Binder design against a Bacteroidota rhodanese-like protein

The target is a rhodanese-like domain-containing protein from Bacteroidota.

Target sequence: MDSFFKDFGNIINGITHLSPKEAYQLCLKGAILLDVRLEIMASYKSFDVPEYLHCHHQEISNYFDRLPKNRPIIVADAVGLRSKEVVIFLIDNGFTIIANLAGGITDWEKDGLPMVVDNKQRLTGSCMCQLRAWGKKSN

Starting binder sequence: HPSEDEIRQAKIDALLDTLEPVLVAIVLVTRAMKAQGATGELKRALKKLQKMEKETIKKIRALA

Computed backbone of the complex, before any changes:
Amino acid sequence: MDSFFKDFGNIINGITHLSPKEAYQLCLKGAILLDVRLEIMASYKSFDVPEYLHCHHQEISNYFDRLPKNRPIIVADAVGLRSKEVVIFLIDNGFTIIANLAGGITDWEKDGLPMVVDNKQRLTGSCMCQLRAWGKKSN
Amino acid sequence: HPSEDEIRQAKIDALLDTLEPVLVAIVLVTRAMKAQGATGELKRALKKLQKMEKETIKKIRALA
């Protein structure tokens, strides 16, 4: 049941693709934004949203079991294509409340949505996958 | 015998692989400008990289 994203975005081959404005509204309502770009790009400029996680798309297969399956997740990258691949992977691994950010950070920035630039306050300054660091403390 | 879709996806993947180092270079040049001053050479490099970024994204979107 995917009621959180109901009536938002375009559904293409079973995948919900959200516009940047839709994605921002849904992040304000509790969706987690998962940024799958390279660490150096995410550390320079990223999304200003209440709940933000970073894990490079090539590392997702190693750490996806640490993502909350009961929370809505919006996956984002540079232009919306690598993030779509991550959405497909996560659906295949039991995630049901998940969507792609259409156009990635490129269109988010074009739309003038809130961004973090070189912000030390996000606790992502370790340049490490946040999912990996969080999972070390789990049983 | 790759299909038309497989050929298109391979072109998109190659363009994404080209786009990534351009984006990294933009970050590095921008940080150098902030740390060392925005020299004419750094400004020109940034403009060239931003043009490459826009052209690469345009090619990707035309195929996707």

All structures and binding effects described here are inferred by computation, not observed in experiments.

1. E20Y replaces a glutamate in the binder's first helix that rests against target L38. Is this variant predicted to bind more strongly? Prediction: No, it appears comparable. The tyrosine hydrogen-bonds to target D77 and lies against R82, perhaps an even trade for the old contact. The starting binder remains the parent sequence, the design on which new variants are built.

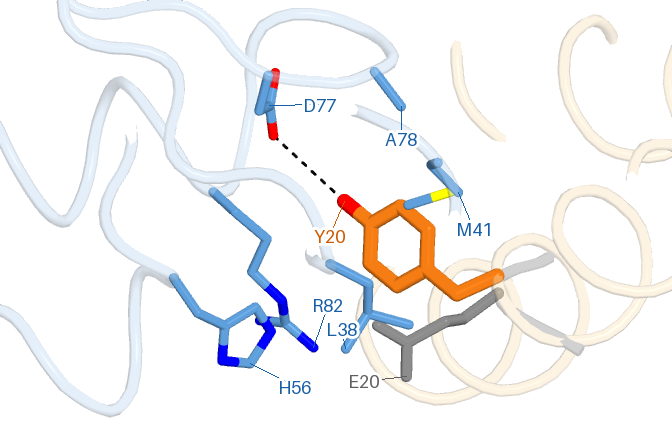
E20Y near target L38, D77 and R82, with the old side chain gray, the new one orange and target residues blue. Each close-up shows one of several predicted models, with close polar atoms joined by dashes; some don't hold up in repeat predictions, and the text doesn't count them.

2. Does E20D, which shortens that same glutamate beside target L38, bring about stronger binding? Prediction: Yes, stronger binding results. The aspartate keeps the L38 contact and forms a salt bridge with target R82, probably because its charge is better placed. Binder D13 loses both its own bridge to R82 and its proximity to the negative target E85. E20D joins the parent sequence.

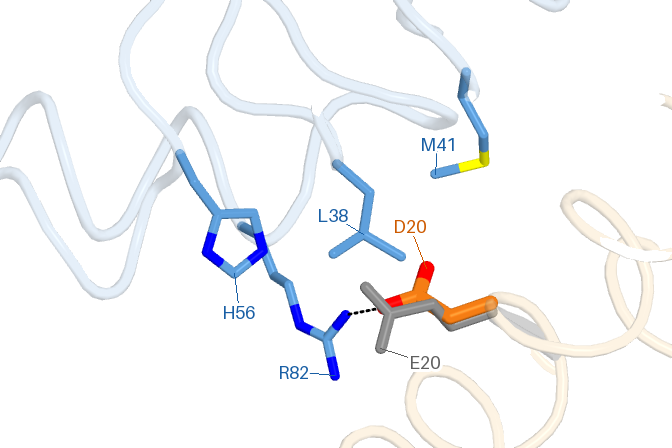
E20D with target L38, M41, H56 and R82.

3. Binder V27 nestles against target I40 and Y44, while I57, in the binder's second helix, meets target V79. Would V27M with I57Q strengthen the grip? Prediction: No, the grip weakens greatly. Methionine adds target M41, but glutamine only grazes V79 and T106. The binder shifts, and its L23, V24 and T30 lose their packing. Extra bulk, lost hydrophobic contact or both may be responsible.

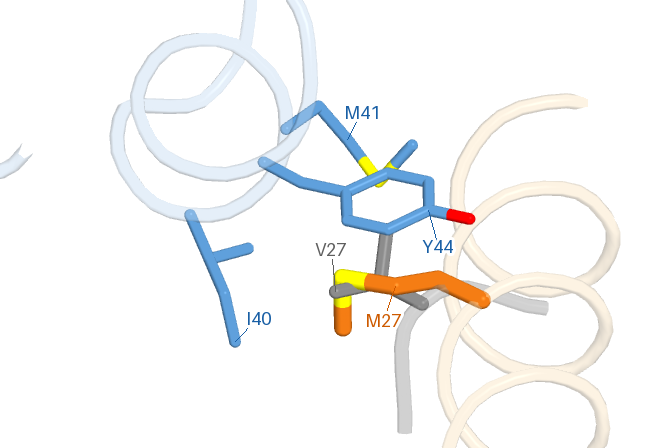
V27M with target I40, M41 and Y44.

4. On the first helix, binder L19 just brushes target V79, and binder L28 sits against target I40. What is the effect of L19H with L28M on binding? Prediction: Strongly negative. Histidine makes only faint contact with target A78, as does methionine with I40, although binder V27 gains target M41. Looser packing or the polar histidine could explain the loss.

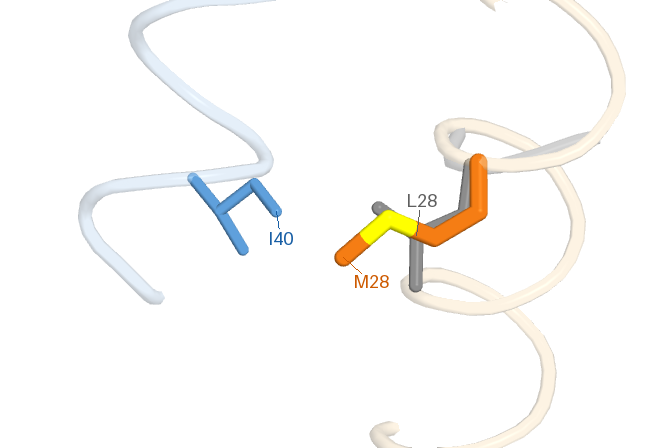
L28M beside target I40.

5. V27I adds one carbon to the valine touching target I40 and Y44. Is this variant predicted to bind more strongly? Prediction: No, it appears comparable. Isoleucine meets target M41 and Y44, and binder D20 also reaches M41. These gains may be offset as binder L28 and T30 lose their packing and binder R31 loses its hydrogen bond to target S43.

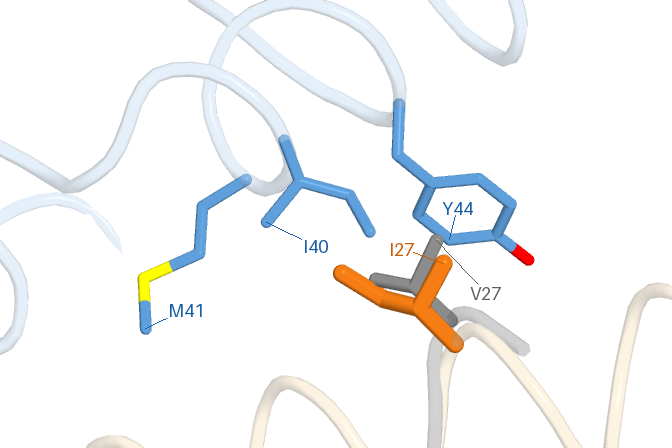
V27I with target I40, M41 and Y44.

6. Binder R31, on the first helix, hydrogen-bonds to target S43 and forms a salt bridge with D118, while binder L19 skims target V79. Does L19V with R31H bring about stronger binding? Prediction: No, binding weakens sharply. Valine has no lasting contact, and histidine scarcely reaches target Y44 and D118. Binder K34 takes up D118 and binder V27 gains target M41, but binder L28 leaves target I40. Losing arginine's reach and charge is a plausible cause, though L19V may contribute.

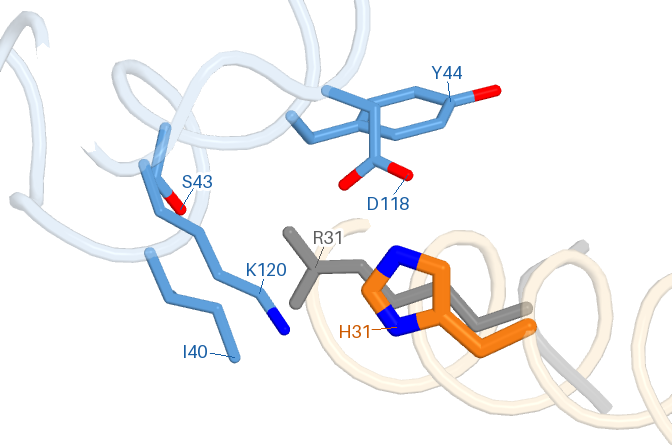
R31H near target S43, Y44 and D118.

7. Binder K34, farther along the first helix, has no stable target contact in the parent sequence. Would K34W strengthen the grip? Prediction: No, binding stays roughly where it was. Tryptophan lies against target N119 and K120, while binder R31 gives up target S43 for Y44 and the backbone of D118. The rearrangement seems to bring no net benefit.

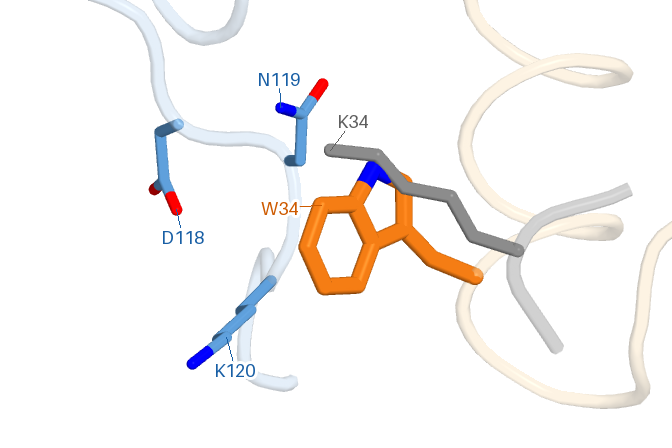
K34W with target D118, N119 and K120.

8. Binder L16, on the first helix, leans on target R82. What is the effect of L16I? Prediction: Negative. Isoleucine touches target L81 as well as R82, but binder D20 loses its salt bridge to R82 and binder A64 parts from L81. Branching nearer the backbone may disturb these neighbours.

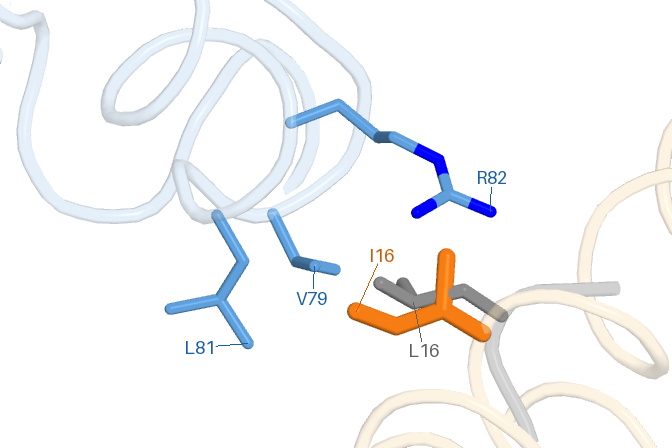
L16I with target V79, L81 and R82.

9. V27T alters the valine against target I40 and Y44, and R31Y replaces the arginine bonded to target S43 and D118. Is this double variant predicted to bind more strongly? Prediction: No, it appears to bind more weakly. Threonine keeps valine's partners, while tyrosine rests on target Y44 and Q121 without either polar bond. Those missing bonds may matter, as may threonine's hydroxyl in a hydrophobic patch.

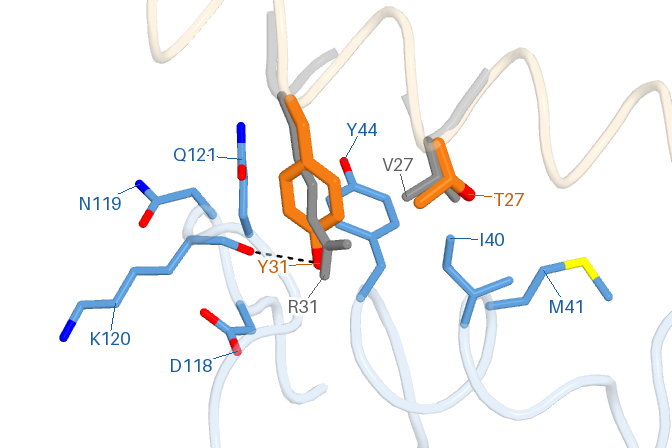
R31Y and V27T near target I40, Y44, D118 and Q121.

10. Binder L16 and D20 both engage target R82, and D20 also touches target L38. Does L16V with D20F bring about stronger binding? Prediction: No, binding weakens greatly. The variant has no reliable modelled placement, so its contacts cannot be read. Shrinking one partner of R82 while removing the other's charge may undo this patch.

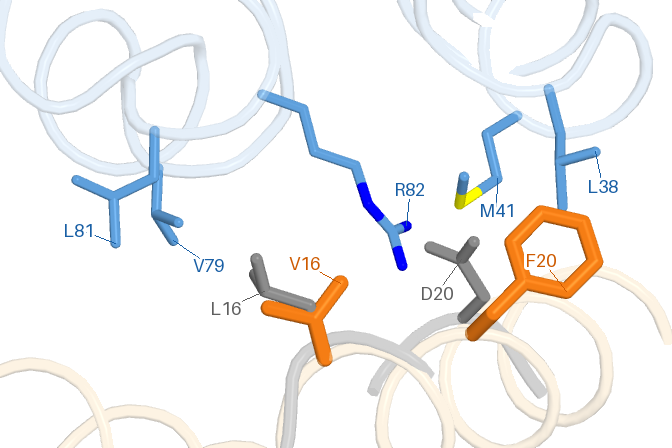
L16V and D20F laid onto the parent sequence's pose, near target L38, L81 and R82.

11. Binder R31 holds target S43 and D118. Binder R61, on the second helix, forms a salt bridge with target D107, close to the positive target K110. Would R31L with R61M strengthen the grip? Prediction: No, it weakens the grip severely. Leucine only grazes target Y44, and methionine target V79. The loss of both salt bridges probably outweighs any relief from repulsion, though their separate costs are unknown.

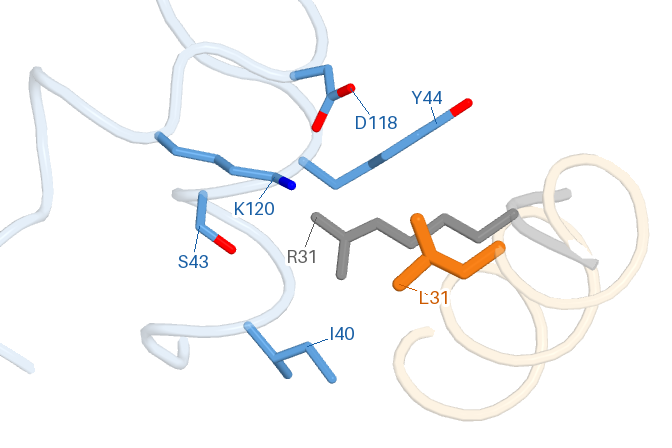
R31L near target S43, Y44 and D118.

12. L16Y puts an aromatic ring where leucine meets target R82. What is its effect on binding? Prediction: Negative. Tyrosine contacts target V79, L81 and R82, and hydrogen-bonds to D77 and the backbone of L81 and R82. Binder I12 also gains target L81, and binder K34 pairs with target D118. These added contacts do not explain the outcome.

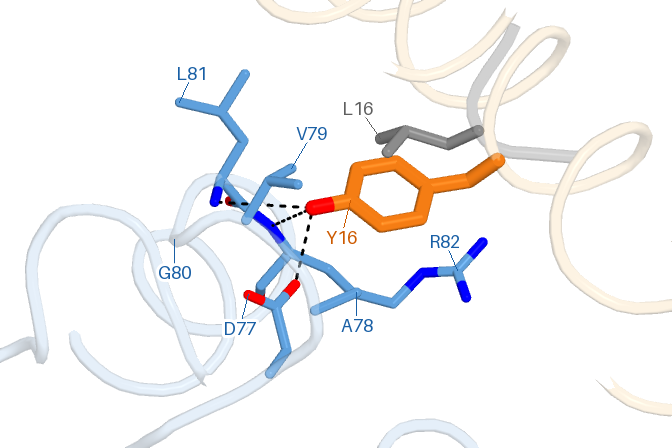
L16Y with target D77, V79, L81 and R82.

13. D13E lengthens a first-helix aspartate that hardly reaches target R82. Is this variant predicted to bind more strongly? Prediction: No, it appears comparable. Glutamate forms a salt bridge with R82 but also approaches target E85, so attraction and repulsion may cancel. Elsewhere, binder R61 is no longer close to target K110.

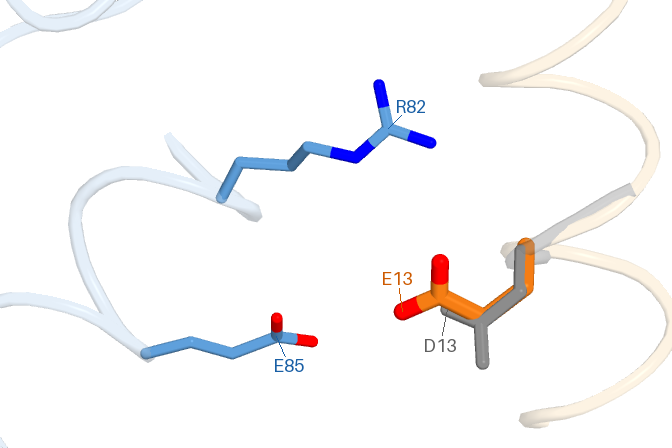
D13E with target R82 and E85.

14. Binder L16 rests on target R82, and binder V27 on target I40 and Y44. Does combining L16Y with V27T bring about stronger binding? Prediction: No, binding weakens greatly. No dependable bound arrangement emerges. L16Y alone has a smaller predicted cost, which suggests that the polar threonine adds to it.

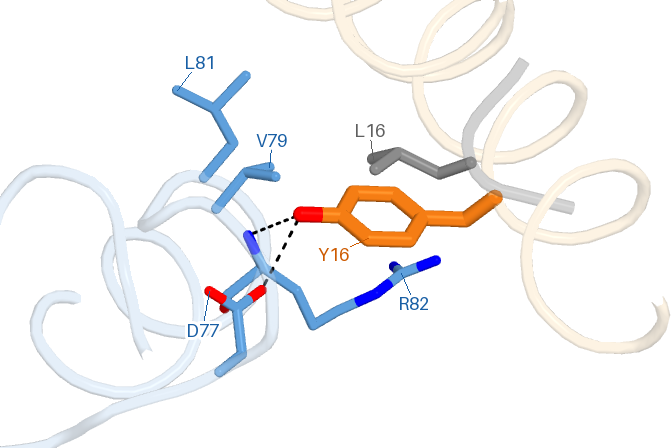
L16Y near target D77, V79, L81 and R82.

15. Binder L23, on the first helix, lies against target M41, while binder E53, on the second, has no regular partner. Would L23E with E53R strengthen the grip? Prediction: Yes, it strengthens binding. Glutamate still meets M41, presumably through its carbon stem, and arginine hydrogen-bonds to target T106. That bond may help, but neither substitution is tested alone. Both join the parent sequence.

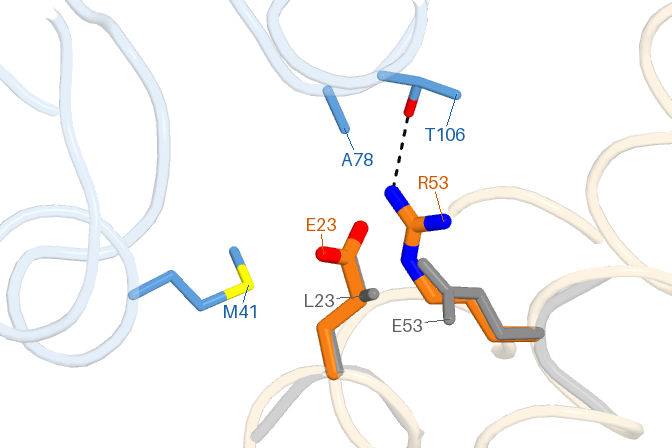
L23E and E53R with target M41, A78 and T106.

16. Binder P21, in the first helix, and binder E41, in the second, make no persistent target contact. What is the effect of P21I with E41K? Prediction: Positive. Neither new residue makes one either, so their contacts offer no explanation. Removing proline may steady the helix, or the charge reversal may act at a distance. Both substitutions are kept.

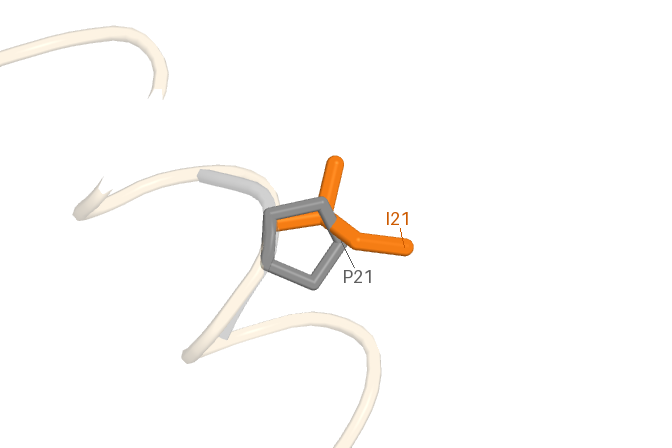
P21I, with no target residue near enough to be drawn.

The best design carries E20D, P21I, L23E, E41K and E53R, and is predicted to bind far more strongly than the starting binder, with a confidently modelled interface.

Final binder sequence: HPSEDEIRQAKIDALLDTLDIVEVAIVLVTRAMKAQGATGKLKRALKKLQKMRKETIKKIRALA

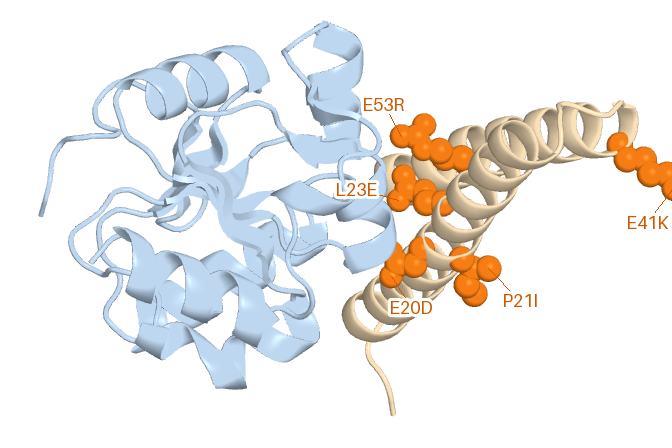
The final complex, with the target pale blue, the binder pale orange and side chains that differ from the start as orange spheres.

The predictions favor a binder with hydrophobic packing flanked by well-placed charges. Target R82 is served by binder L16 and the acidic D17 and D20, with aspartate preferred over glutamate or tyrosine at position 20. The target's I40 and Y44 patch takes binder V24, V27, L28 and T30, and position 27 suits a compact hydrophobic residue, valine or isoleucine. Binder E23 can cover target M41. Long basic side chains supply the other anchors: binder R31 reaches target S43 and D118, binder K34 also pairs with D118, and binder R53 and R61 reach target T106 and D107, respectively. Binder I57 and A64 add nonpolar contact with target V79 and L81.

The predictions argue against replacing binder L16, even with a residue that makes more contacts. On evidence from paired substitutions only, they also disfavor removing binder R31 or R61, or making positions 27 and 57 polar, and they suggest that changes away from the interface, such as replacing a helical proline, are worth trying.